# Reading an antibody interface with a SiaC family protein

A phenylalanine stands out from one helix of the target, with a loop to one side and an acidic helix nearby. The target is a SiaC family regulatory phosphoprotein domain-containing protein from Gammaproteobacteria, and the binder is an antibody Fv.

Target sequence: MDERLYIPATPDTPEVDFHFAQRHLSLRGESYPESAVHFYHDILQRTRAFLQGLKEDRVRVTIELKYFNSSSTKMLFNLVECLNQATADGNHILLEWLHDPEDDTLLEFGQELAEDFPDLDLRLIPTQSA

Starting antibody: VH: EVQLVQSGAEVKKPGESLKISCKGSGYTGIFIGFGWVRQMPGKGLEWMGMINRYTGDTSYSEKFKVQVTISADKSISTAYLQWSSLKASDTAMYYCARLSLTHSGAIEYWGQGTLVTVSS VL: DIVMTQTPLSLSVTPGQPASISCRSSQSLVDEFGFNSLHWYLQKPGQSPQLLIYEVSNRFSGVPDRFSGSGSGTDFTLKISRVEAEDVGVYYCMQFSVEHLTFGQGTKVEIK

Predicted complex (target, then binder):
Amino acid sequence: MDERLYIPATPDTPEVDFHFAQRHLSLRGESYPESAVHFYHDILQRTRAFLQGLKEDRVRVTIELKYFNSSSTKMLFNLVECLNQATADGNHILLEWLHDPEDDTLLEFGQELAEDFPDLDLRLIPTQSA
Amino acid sequence: EVQLVQSGAEVKKPGESLKISCKGSGYTGIFIGFGWVRQMPGKGLEWMGMINRYTGDTSYSEKFKVQVTISADKSISTAYLQWSSLKASDTAMYYCARLSLTHSGAIEYWGQGTLVTVSS
Amino acid sequence: DIVMTQTPLSLSVTPGQPASISCRSSQSLVDEFGFNSLHWYLQKPGQSPQLLIYEVSNRFSGVPDRFSGSGSGTDFTLKISRVEAEDVGVYYCMQFSVEHLTFGQGTKVEIK
Repeated sequence: MDERLYIPATPDTPEVDFHFAQRHLSLRGESYPESAVHFYHDILQRTRAFLQGLKEDRVRVTIELKYFNSSSTKMLFNLVECLNQATADGNHILLEWLHDPEDDTLLEFGQELAEDFPDLDLRLIPTQSA
Repeated sequence: EVQLVQSGAEVKKPGESLKISCKGSGYTGIFIGFGWVRQMPGKGLEWMGMINRYTGDTSYSEKFKVQVTISADKSISTAYLQWSSLKASDTAMYYCARLSLTHSGAIEYWGQGTLVTVSS
Repeated sequence: DIVMTQTPLSLSVTPGQPASISCRSSQSLVDEFGFNSLHWYLQKPGQSPQLLIYEVSNRFSGVPDRFSGSGSGTDFTLKISRVEAEDVGVYYCMQFSVEHLTFGQGTKVEIK
């Protein structure tokens, strides 16, 4: 069983740092992949497999994106949907949704995710301005 | 209840510009964005393109990519479809569409349509 | 582009009889989670289209249970178990892929 999925950031794709054994998954940067389906496919498959194997576990997920494109929107929704299903299966998933207080794109999407998934422990966390 | 209300019918001449609107109202929850569908007289539905409500990114079908501009004003929940120079072949009914995230892009809500007539 | 092909393009049905409409895609519609992003719409005469079936087989709110959808991959079917006068109109399948959306040509359903 792989303990870690690591994909380094590029100018167009986020850093993926999923520590499955430690139950801490993070996604950071910008998401403008040429093909969102291609970029996110393995990430979503591995995450789903990990979550389906949990039994009353606790997982911390950190999302810190500055930008994302339209095709990434669906992929990010699919990821959060998997987290919500794991919550419904009896786990405690803490989703930390970081957003730039001066850019409402991430905030608005995160707010609406929280409304659609009221049982998911989704926390909207403003980042500090540099 | 969700409603999509489009601007009224238009009668135009070739070469004129036009911008039609679609205003969304009601509690909507999460959704991808707004799209536009053309229906020429007696013909089927044709997808034109969409705008993502969160990112502002647009996508267009190849047929319409340079023919129209899709835009939105988030502050008034309104999407737009715009031509810089109309042609007689642009005579059609235009529907706005709201694309669902939870139901894999299904169009749960449609506007009433805007009839555009372009005659020389 | 994914091409959606509907058959038949026109269907004349005796009231109370079943109807079946086929939709075929030029490539598989199965996403990374095994879901098919295939939806069905009805446009009644003089009206805007309305959603009937989403994700192959799920009836949208208020849609009668005489409508059903099935299929996977490239081949999909909409069935009306007993056609009623209010079911007249043009039926469209639609695919949504992450990058592209396309409609079928439409199937006109009429009552004999």

All structures and outcomes here are computed predictions about the interface, not measurements. Antibody residues carry HC (heavy chain) or LC (light chain), and unmarked residues belong to the target. Numbering is sequential along each chain and follows no antibody scheme.

At the start, HC Ile30 and HC Leu101 lie against that phenylalanine, Phe77, and against Phe109. CDR-H2 reaches from Ser70 to the acidic Glu108 and Glu112, while CDR-L1 meets the helix bearing Leu44 and Arg48. Each mutant is compared with its parent, the best design so far.

## HC R53Y

Q: Is HC R53Y predicted to raise, lower or preserve binding?

A: It is predicted to lower it. HC Arg53, in CDR-H2, forms a salt bridge with Glu112. Tyrosine exchanges a flexible, charged side chain for a bulky neutral ring, which may suit this acidic patch less well. The mutant has no reliable pose to confirm that, and the parent stays.

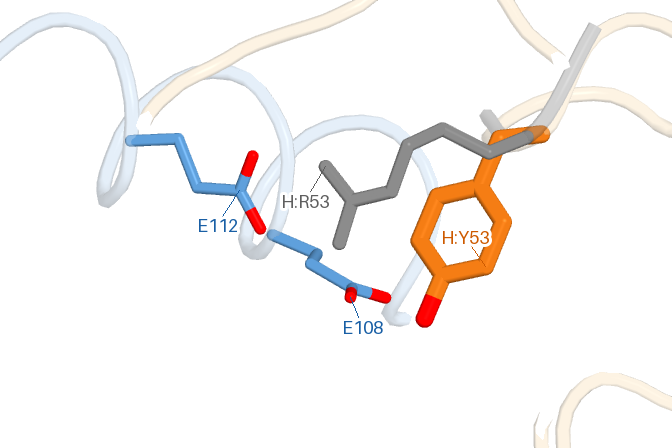
HC R53Y beside Glu108 and Glu112, with the old side chain gray, the new one orange and target residues blue. Throughout, dashed lines are the polar contacts of just the one model drawn; only those that persist from model to model count as bonds in the text.

## HC Y27N

Q: Is the HC Y27N mutant a stronger predicted binder than the parent?

A: No, it is predicted to be weaker. HC Tyr27, in CDR-H1, only grazes Glu115, and the mutant cannot be placed with confidence, so contacts do not explain the loss. The ring may help shape its own loop, and it is retained.

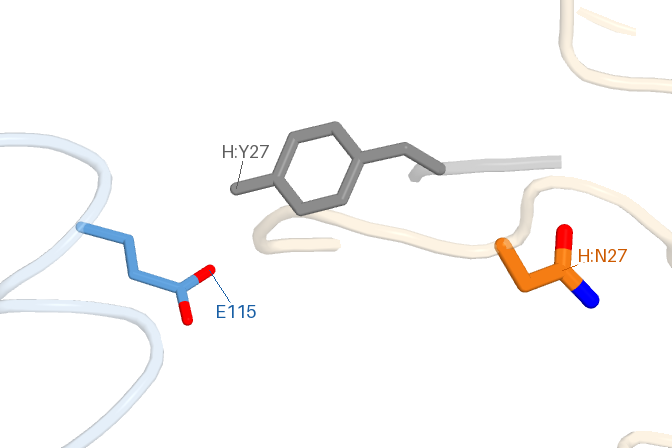
HC Y27N near Glu115, with the mutant laid onto the parent's pose.

## HC N52D

Q: Could you tell me whether HC N52D should bind more tightly or more loosely than the parent?

A: More loosely, by prediction. HC Asn52, in CDR-H2, hydrogen-bonds to Ser70 and Thr73. Aspartate has nearly the same shape but adds a charge and cannot donate a hydrogen bond. That may matter in this parent, though the mutant's pose is uncertain. The replacement is dropped.

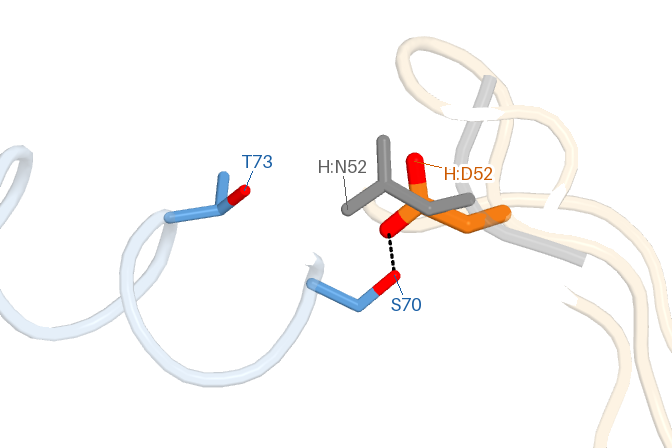
HC N52D with Ser70 and Thr73.

## HC N52L

Q: Might HC N52L be expected to bind more poorly?

A: Yes, poorer binding is expected. Leucine is close to asparagine in size, but its side chain offers no partner for the hydroxyls of Ser70 and Thr73. With no dependable pose, this explanation remains an inference. The parent stays.

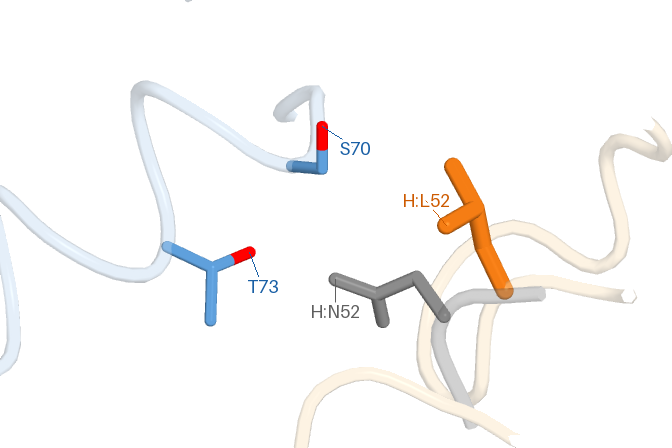
HC N52L with Ser70 and Thr73.

## HC N52T

Q: Is HC N52T worth pursuing for binding?

A: No, it is predicted to bind worse. Threonine can hydrogen-bond, but it is shorter and branches near the backbone, so it may not span Ser70 and Thr73. Its placement is unresolved. Polarity alone seems insufficient, and asparagine remains.

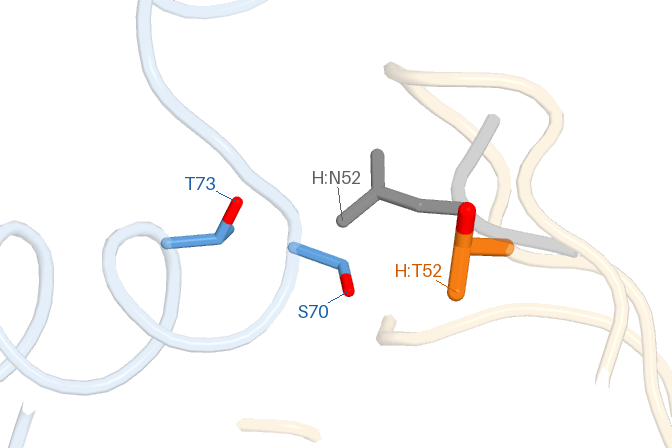
HC N52T with Ser70 and Thr73.

## HC T102K

Q: What is the expected binding outcome of HC T102K?

A: Probably improved binding. HC Thr102, in CDR-H3, rests against Phe77, whereas lysine only brushes Lys74 and Phe77, so direct contacts do not account for the gain. A long, positive side chain may benefit from the nearby acidic helix, which carries Asp116. This mutant becomes the parent.

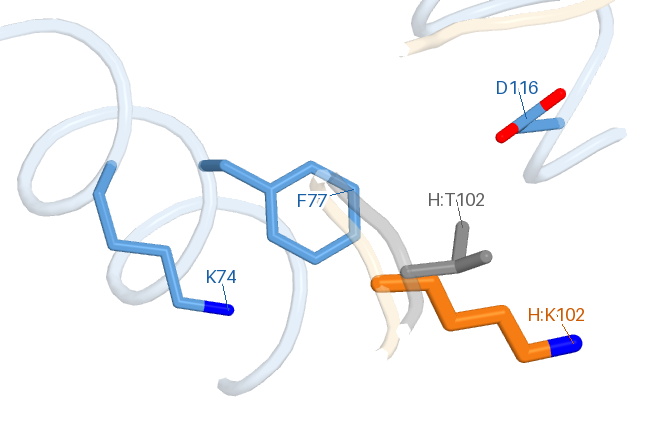
HC T102K with Lys74, Phe77 and Asp116.

## HC I30H and LC F33I

Q: Do HC I30H and LC F33I together raise, lower or preserve predicted binding?

A: They lower it. HC Ile30, in CDR-H1, nestles among Phe77, Phe109, Glu112, Leu113 and Asp116. Histidine keeps only Asp116, to which it hydrogen-bonds. In CDR-L1, LC Phe33 lies against Leu44, Arg48 and Asn78, while isoleucine meets Asn78 and Cys82.

HC Tyr54 picks up a contact with Thr73, but the lost hydrophobic packing probably matters more. Neither replacement can be blamed alone, and both are dropped.

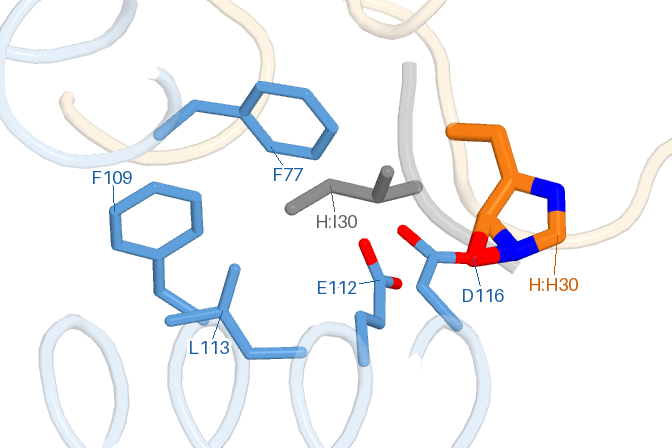
HC I30H with Phe77, Phe109, Glu112, Leu113 and Asp116.

## HC L101I

Q: Is the HC L101I mutant a stronger predicted binder than the parent?

A: No, it is modelled as weaker. HC Leu101, in CDR-H3, touches Thr73, Lys74, Phe77 and Phe109 and makes a backbone hydrogen bond to Lys74. Isoleucine keeps all of this except Phe109. These side chains are isomers, so the position of the branch probably matters to the fit. Leucine stays.

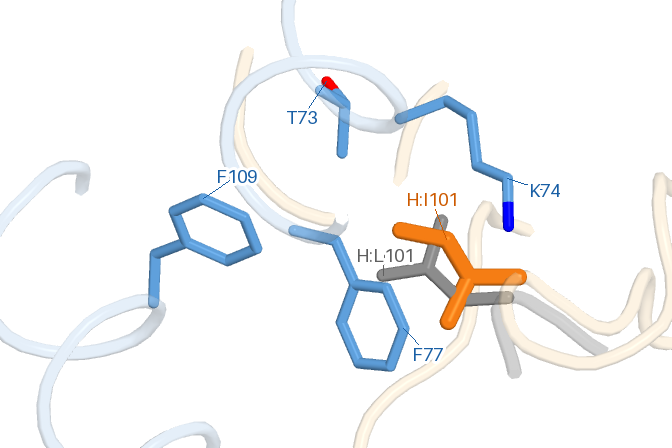
HC L101I with Thr73, Lys74, Phe77 and Phe109.

## HC R53H

Q: Would you expect HC R53H to bind more tightly or more loosely than the parent?

A: Neither; it is predicted to bind about as well. The salt bridge to Glu112 gives way to a hydrogen bond to Glu108, and LC Glu32 loses contact with Met75. Histidine still engages the acidic helix, which may be why it is tolerated where the larger tyrosine is not. The parent keeps arginine.

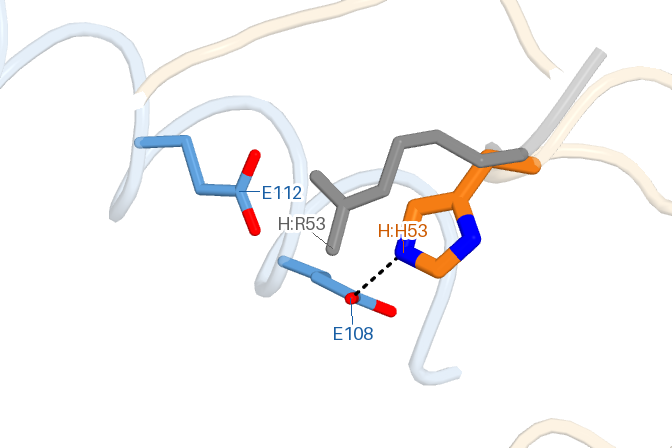
HC R53H with Glu108 and Glu112.

## HC N52D in the parent carrying HC T102K

Q: Might HC N52D be expected to bind more poorly in this parent?

A: No; predicted binding is similar. Aspartate keeps its hydrogen bond and packing with Ser70 but lacks the bond to Thr73. Elsewhere, LC Glu32 leaves Met75 and LC Phe33 leaves Arg48.

The same replacement hurts the starting antibody, and the contacts do not show why the results differ. The Thr73 bond appears dispensable here, so a verdict in one background need not transfer to another. The parent is unchanged.

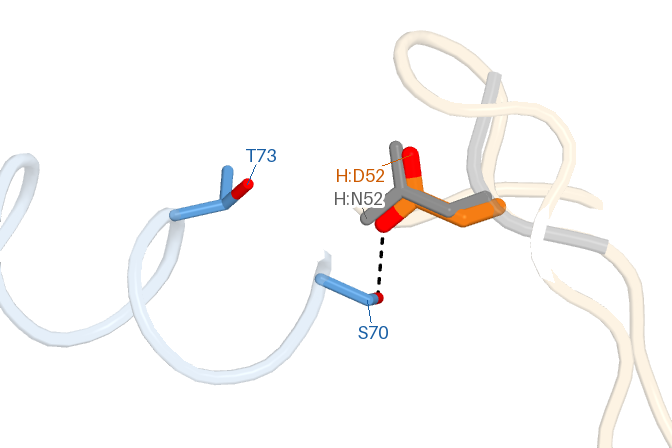
HC N52D beside Ser70 and Thr73.

## LC E99N

Q: Is LC E99N worth pursuing for binding?

A: Not for binding, which is predicted to be about unchanged. LC Glu99, in CDR-L3, touches and hydrogen-bonds to Ser70, while asparagine makes no lasting target contact. That bond seems to add little, perhaps because water competes for it. Glutamate stays.

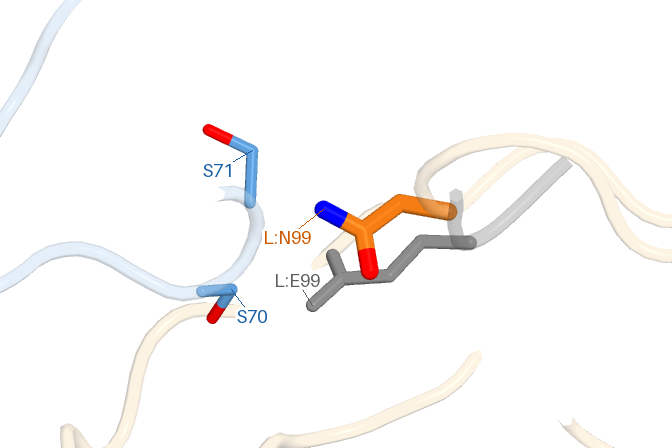
LC E99N with Ser70 and Ser71.

## HC Y54F

Q: What is the expected binding outcome of HC Y54F?

A: Probably improved binding. HC Tyr54, in CDR-H2, lies against Glu108, Phe109 and Glu112, with a backbone hydrogen bond to Thr105. Phenylalanine preserves these contacts, gives up the hydroxyl's bond to Glu112 and adds packing with Phe68.

Burying a hydroxyl means stripping away its water, and one hydrogen bond may not repay that cost among aromatic neighbors. The replacement is carried forward.

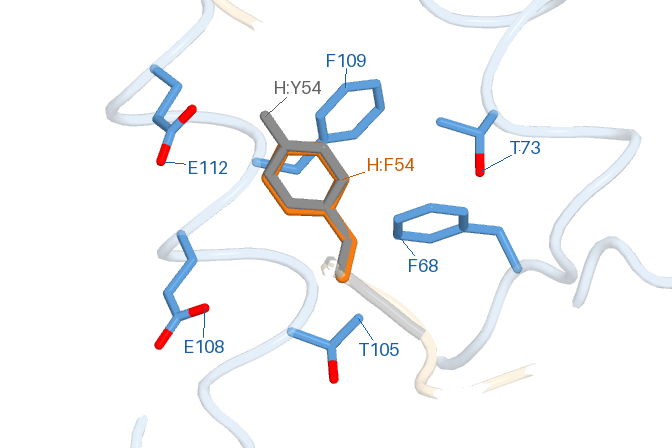
HC Y54F with Phe68, Thr105, Glu108, Phe109 and Glu112.

## HC D57I

Q: Is HC D57I predicted to raise, lower or preserve binding?

A: It is predicted to lower it. HC Asp57, in CDR-H2, sits against Ser70 and hydrogen-bonds to its backbone, whereas isoleucine scarcely reaches it. Ser70 begins a helix, where free backbone NH groups often favor a carboxylate. Losing that pairing is a likely cause, and aspartate stays.

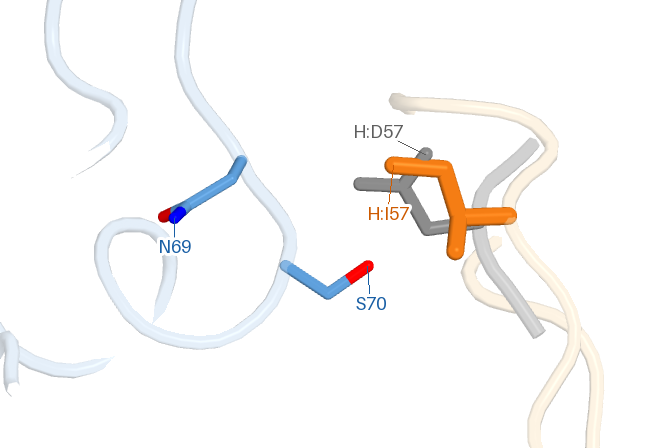
HC D57I with Asn69 and Ser70.

## LC E32H

Q: Is the LC E32H mutant a stronger predicted binder than the parent?

A: Yes, it is modelled as stronger. LC Glu32, in CDR-L1, touches His41 and Met75, hydrogen-bonds to Asn78 and makes a backbone hydrogen bond to Gln45. Histidine retains all four and adds packing against Leu44 and Asn78. Its ring probably fills this partly hydrophobic spot better while remaining a polar partner.

LC Phe33 also gains a backbone hydrogen bond to Arg48. HC Leu101 loses Phe109, which suggests that this contact is not essential by itself. The mutant becomes the parent.

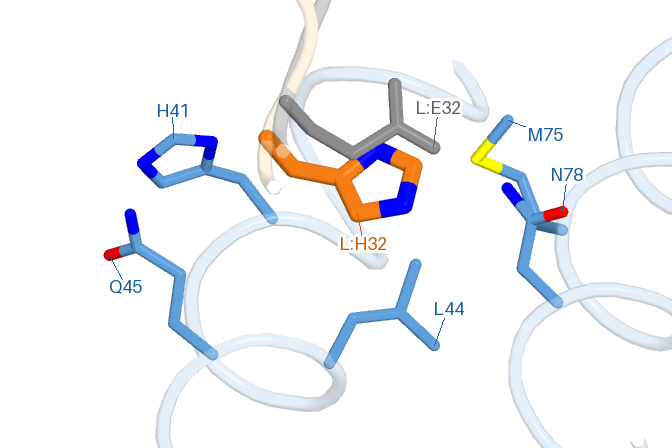
LC E32H with His41, Leu44, Gln45, Met75 and Asn78.

## HC D57Y and LC E99Y

Q: Could you tell me whether HC D57Y with LC E99Y should bind more tightly or more loosely than the parent?

A: Far more loosely, by prediction. In the parent, HC Asp57 hydrogen-bonds to the backbone of Ser70, and LC Glu99 touches Ser71 and bonds to its backbone. Two tyrosines remove both carboxylates and may crowd the start of this helix. No trustworthy pose emerges, and the two effects cannot be separated. Neither replacement is kept.

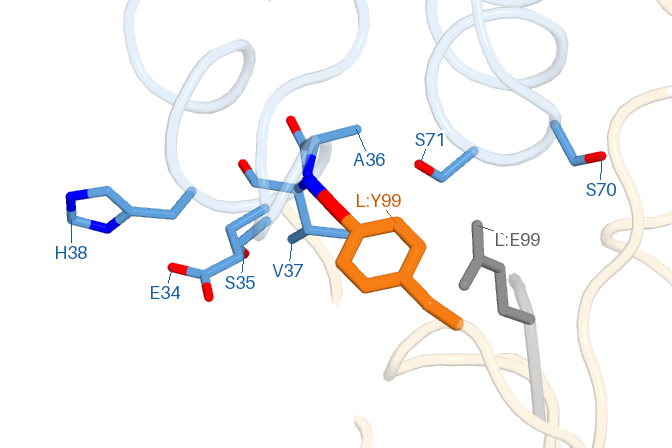
LC E99Y with Glu34 through His38, Ser70 and Ser71.

## HC I32L and LC F35L

Q: Might HC I32L with LC F35L be expected to bind more poorly?

A: No; better binding is expected. HC Ile32, in CDR-H1, has no consistent target contact, but leucine reaches Thr73, which HC Leu101 now leaves. LC Phe35, in CDR-L1, just skims Arg48, and leucine there has no stable contact.

The new packing at Thr73 could help, as could a change in how either loop sits, but neither replacement is tested alone. Both pass into the parent.

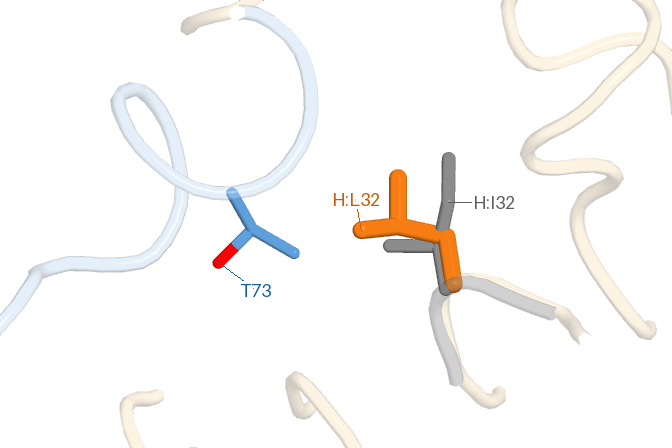
HC I32L with Thr73.

## HC L101W

Q: Is HC L101W worth pursuing for binding?

A: No, it is predicted to bind far worse. Tryptophan still touches Lys74 and Phe77 but loses leucine's backbone hydrogen bond to Lys74. The losses spread: HC Leu32 leaves Thr73, HC Lys102 leaves Phe77, and LC His32 gives up its backbone bond to Gln45.

HC Arg53 gains a salt bridge to Glu108, HC Asp57 packs against Ser70 and LC Phe33 meets Asn78, but these do not compensate. The large ring probably shifts the whole interface. Leucine stays.

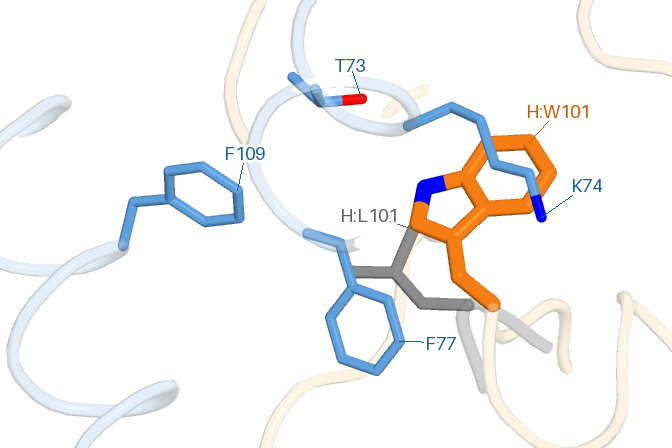
HC L101W with Thr73, Lys74, Phe77 and Phe109.

## The resulting antibody

The best design overall carries HC I32L, HC Y54F, HC T102K, LC E32H and LC F35L. It is predicted to bind far better than the start, and its interface is modelled with confidence.

Final antibody: VH: EVQLVQSGAEVKKPGESLKISCKGSGYTGIFLGFGWVRQMPGKGLEWMGMINRFTGDTSYSEKFKVQVTISADKSISTAYLQWSSLKASDTAMYYCARLSLKHSGAIEYWGQGTLVTVSS VL: DIVMTQTPLSLSVTPGQPASISCRSSQSLVDHFGLNSLHWYLQKPGQSPQLLIYEVSNRFSGVPDRFSGSGSGTDFTLKISRVEAEDVGVYYCMQFSVEHLTFGQGTKVEIK

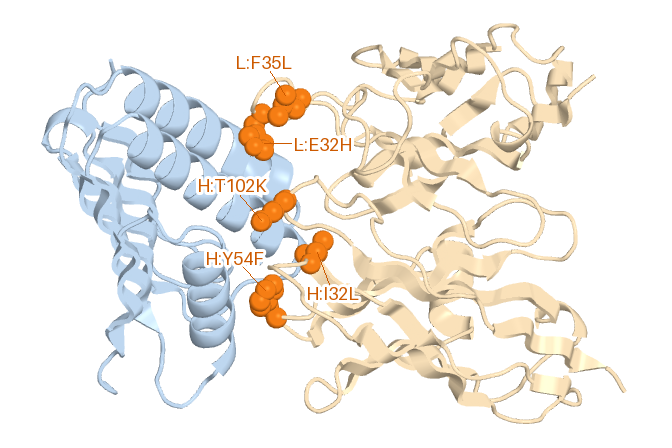
The whole final complex, with the target pale blue, the antibody pale orange and side chains that differ from the start as orange spheres.

## What this target wants from a binder

Around Phe77 and Phe109, the predictions favor closely fitted hydrophobic side chains: leucine at HC 101, phenylalanine at HC 54 and probably isoleucine at HC 30. Beside them, lysine is preferred to threonine at HC 102, and in the final model it lies against Phe77 and forms a salt bridge with Asp116. Leucines at HC 32 and LC 35 are supported only as a pair.

Near Ser70, the predictions favor compact polar residues, with aspartate at HC 57 and asparagine at HC 52, where aspartate is tolerated in only one of two backgrounds. The acidic helix accepts arginine or histidine at HC 53, and framework HC Lys74 pairs with Glu108, though that position is never varied. On the light-chain side, histidine at LC 32 combines packing with hydrogen bonding, next to LC Phe33 against Leu44 and Arg48.

The predictions disfavor isoleucine or tryptophan at HC 101, leucine or threonine at HC 52, tyrosine at HC 53, isoleucine at HC 57 and asparagine at HC 27. They also disfavor HC I30H combined with LC F33I, and paired tyrosines facing Ser70 and Ser71. Overall, they favor side chains whose shape fits the site, with polar groups placed where the target offers a partner.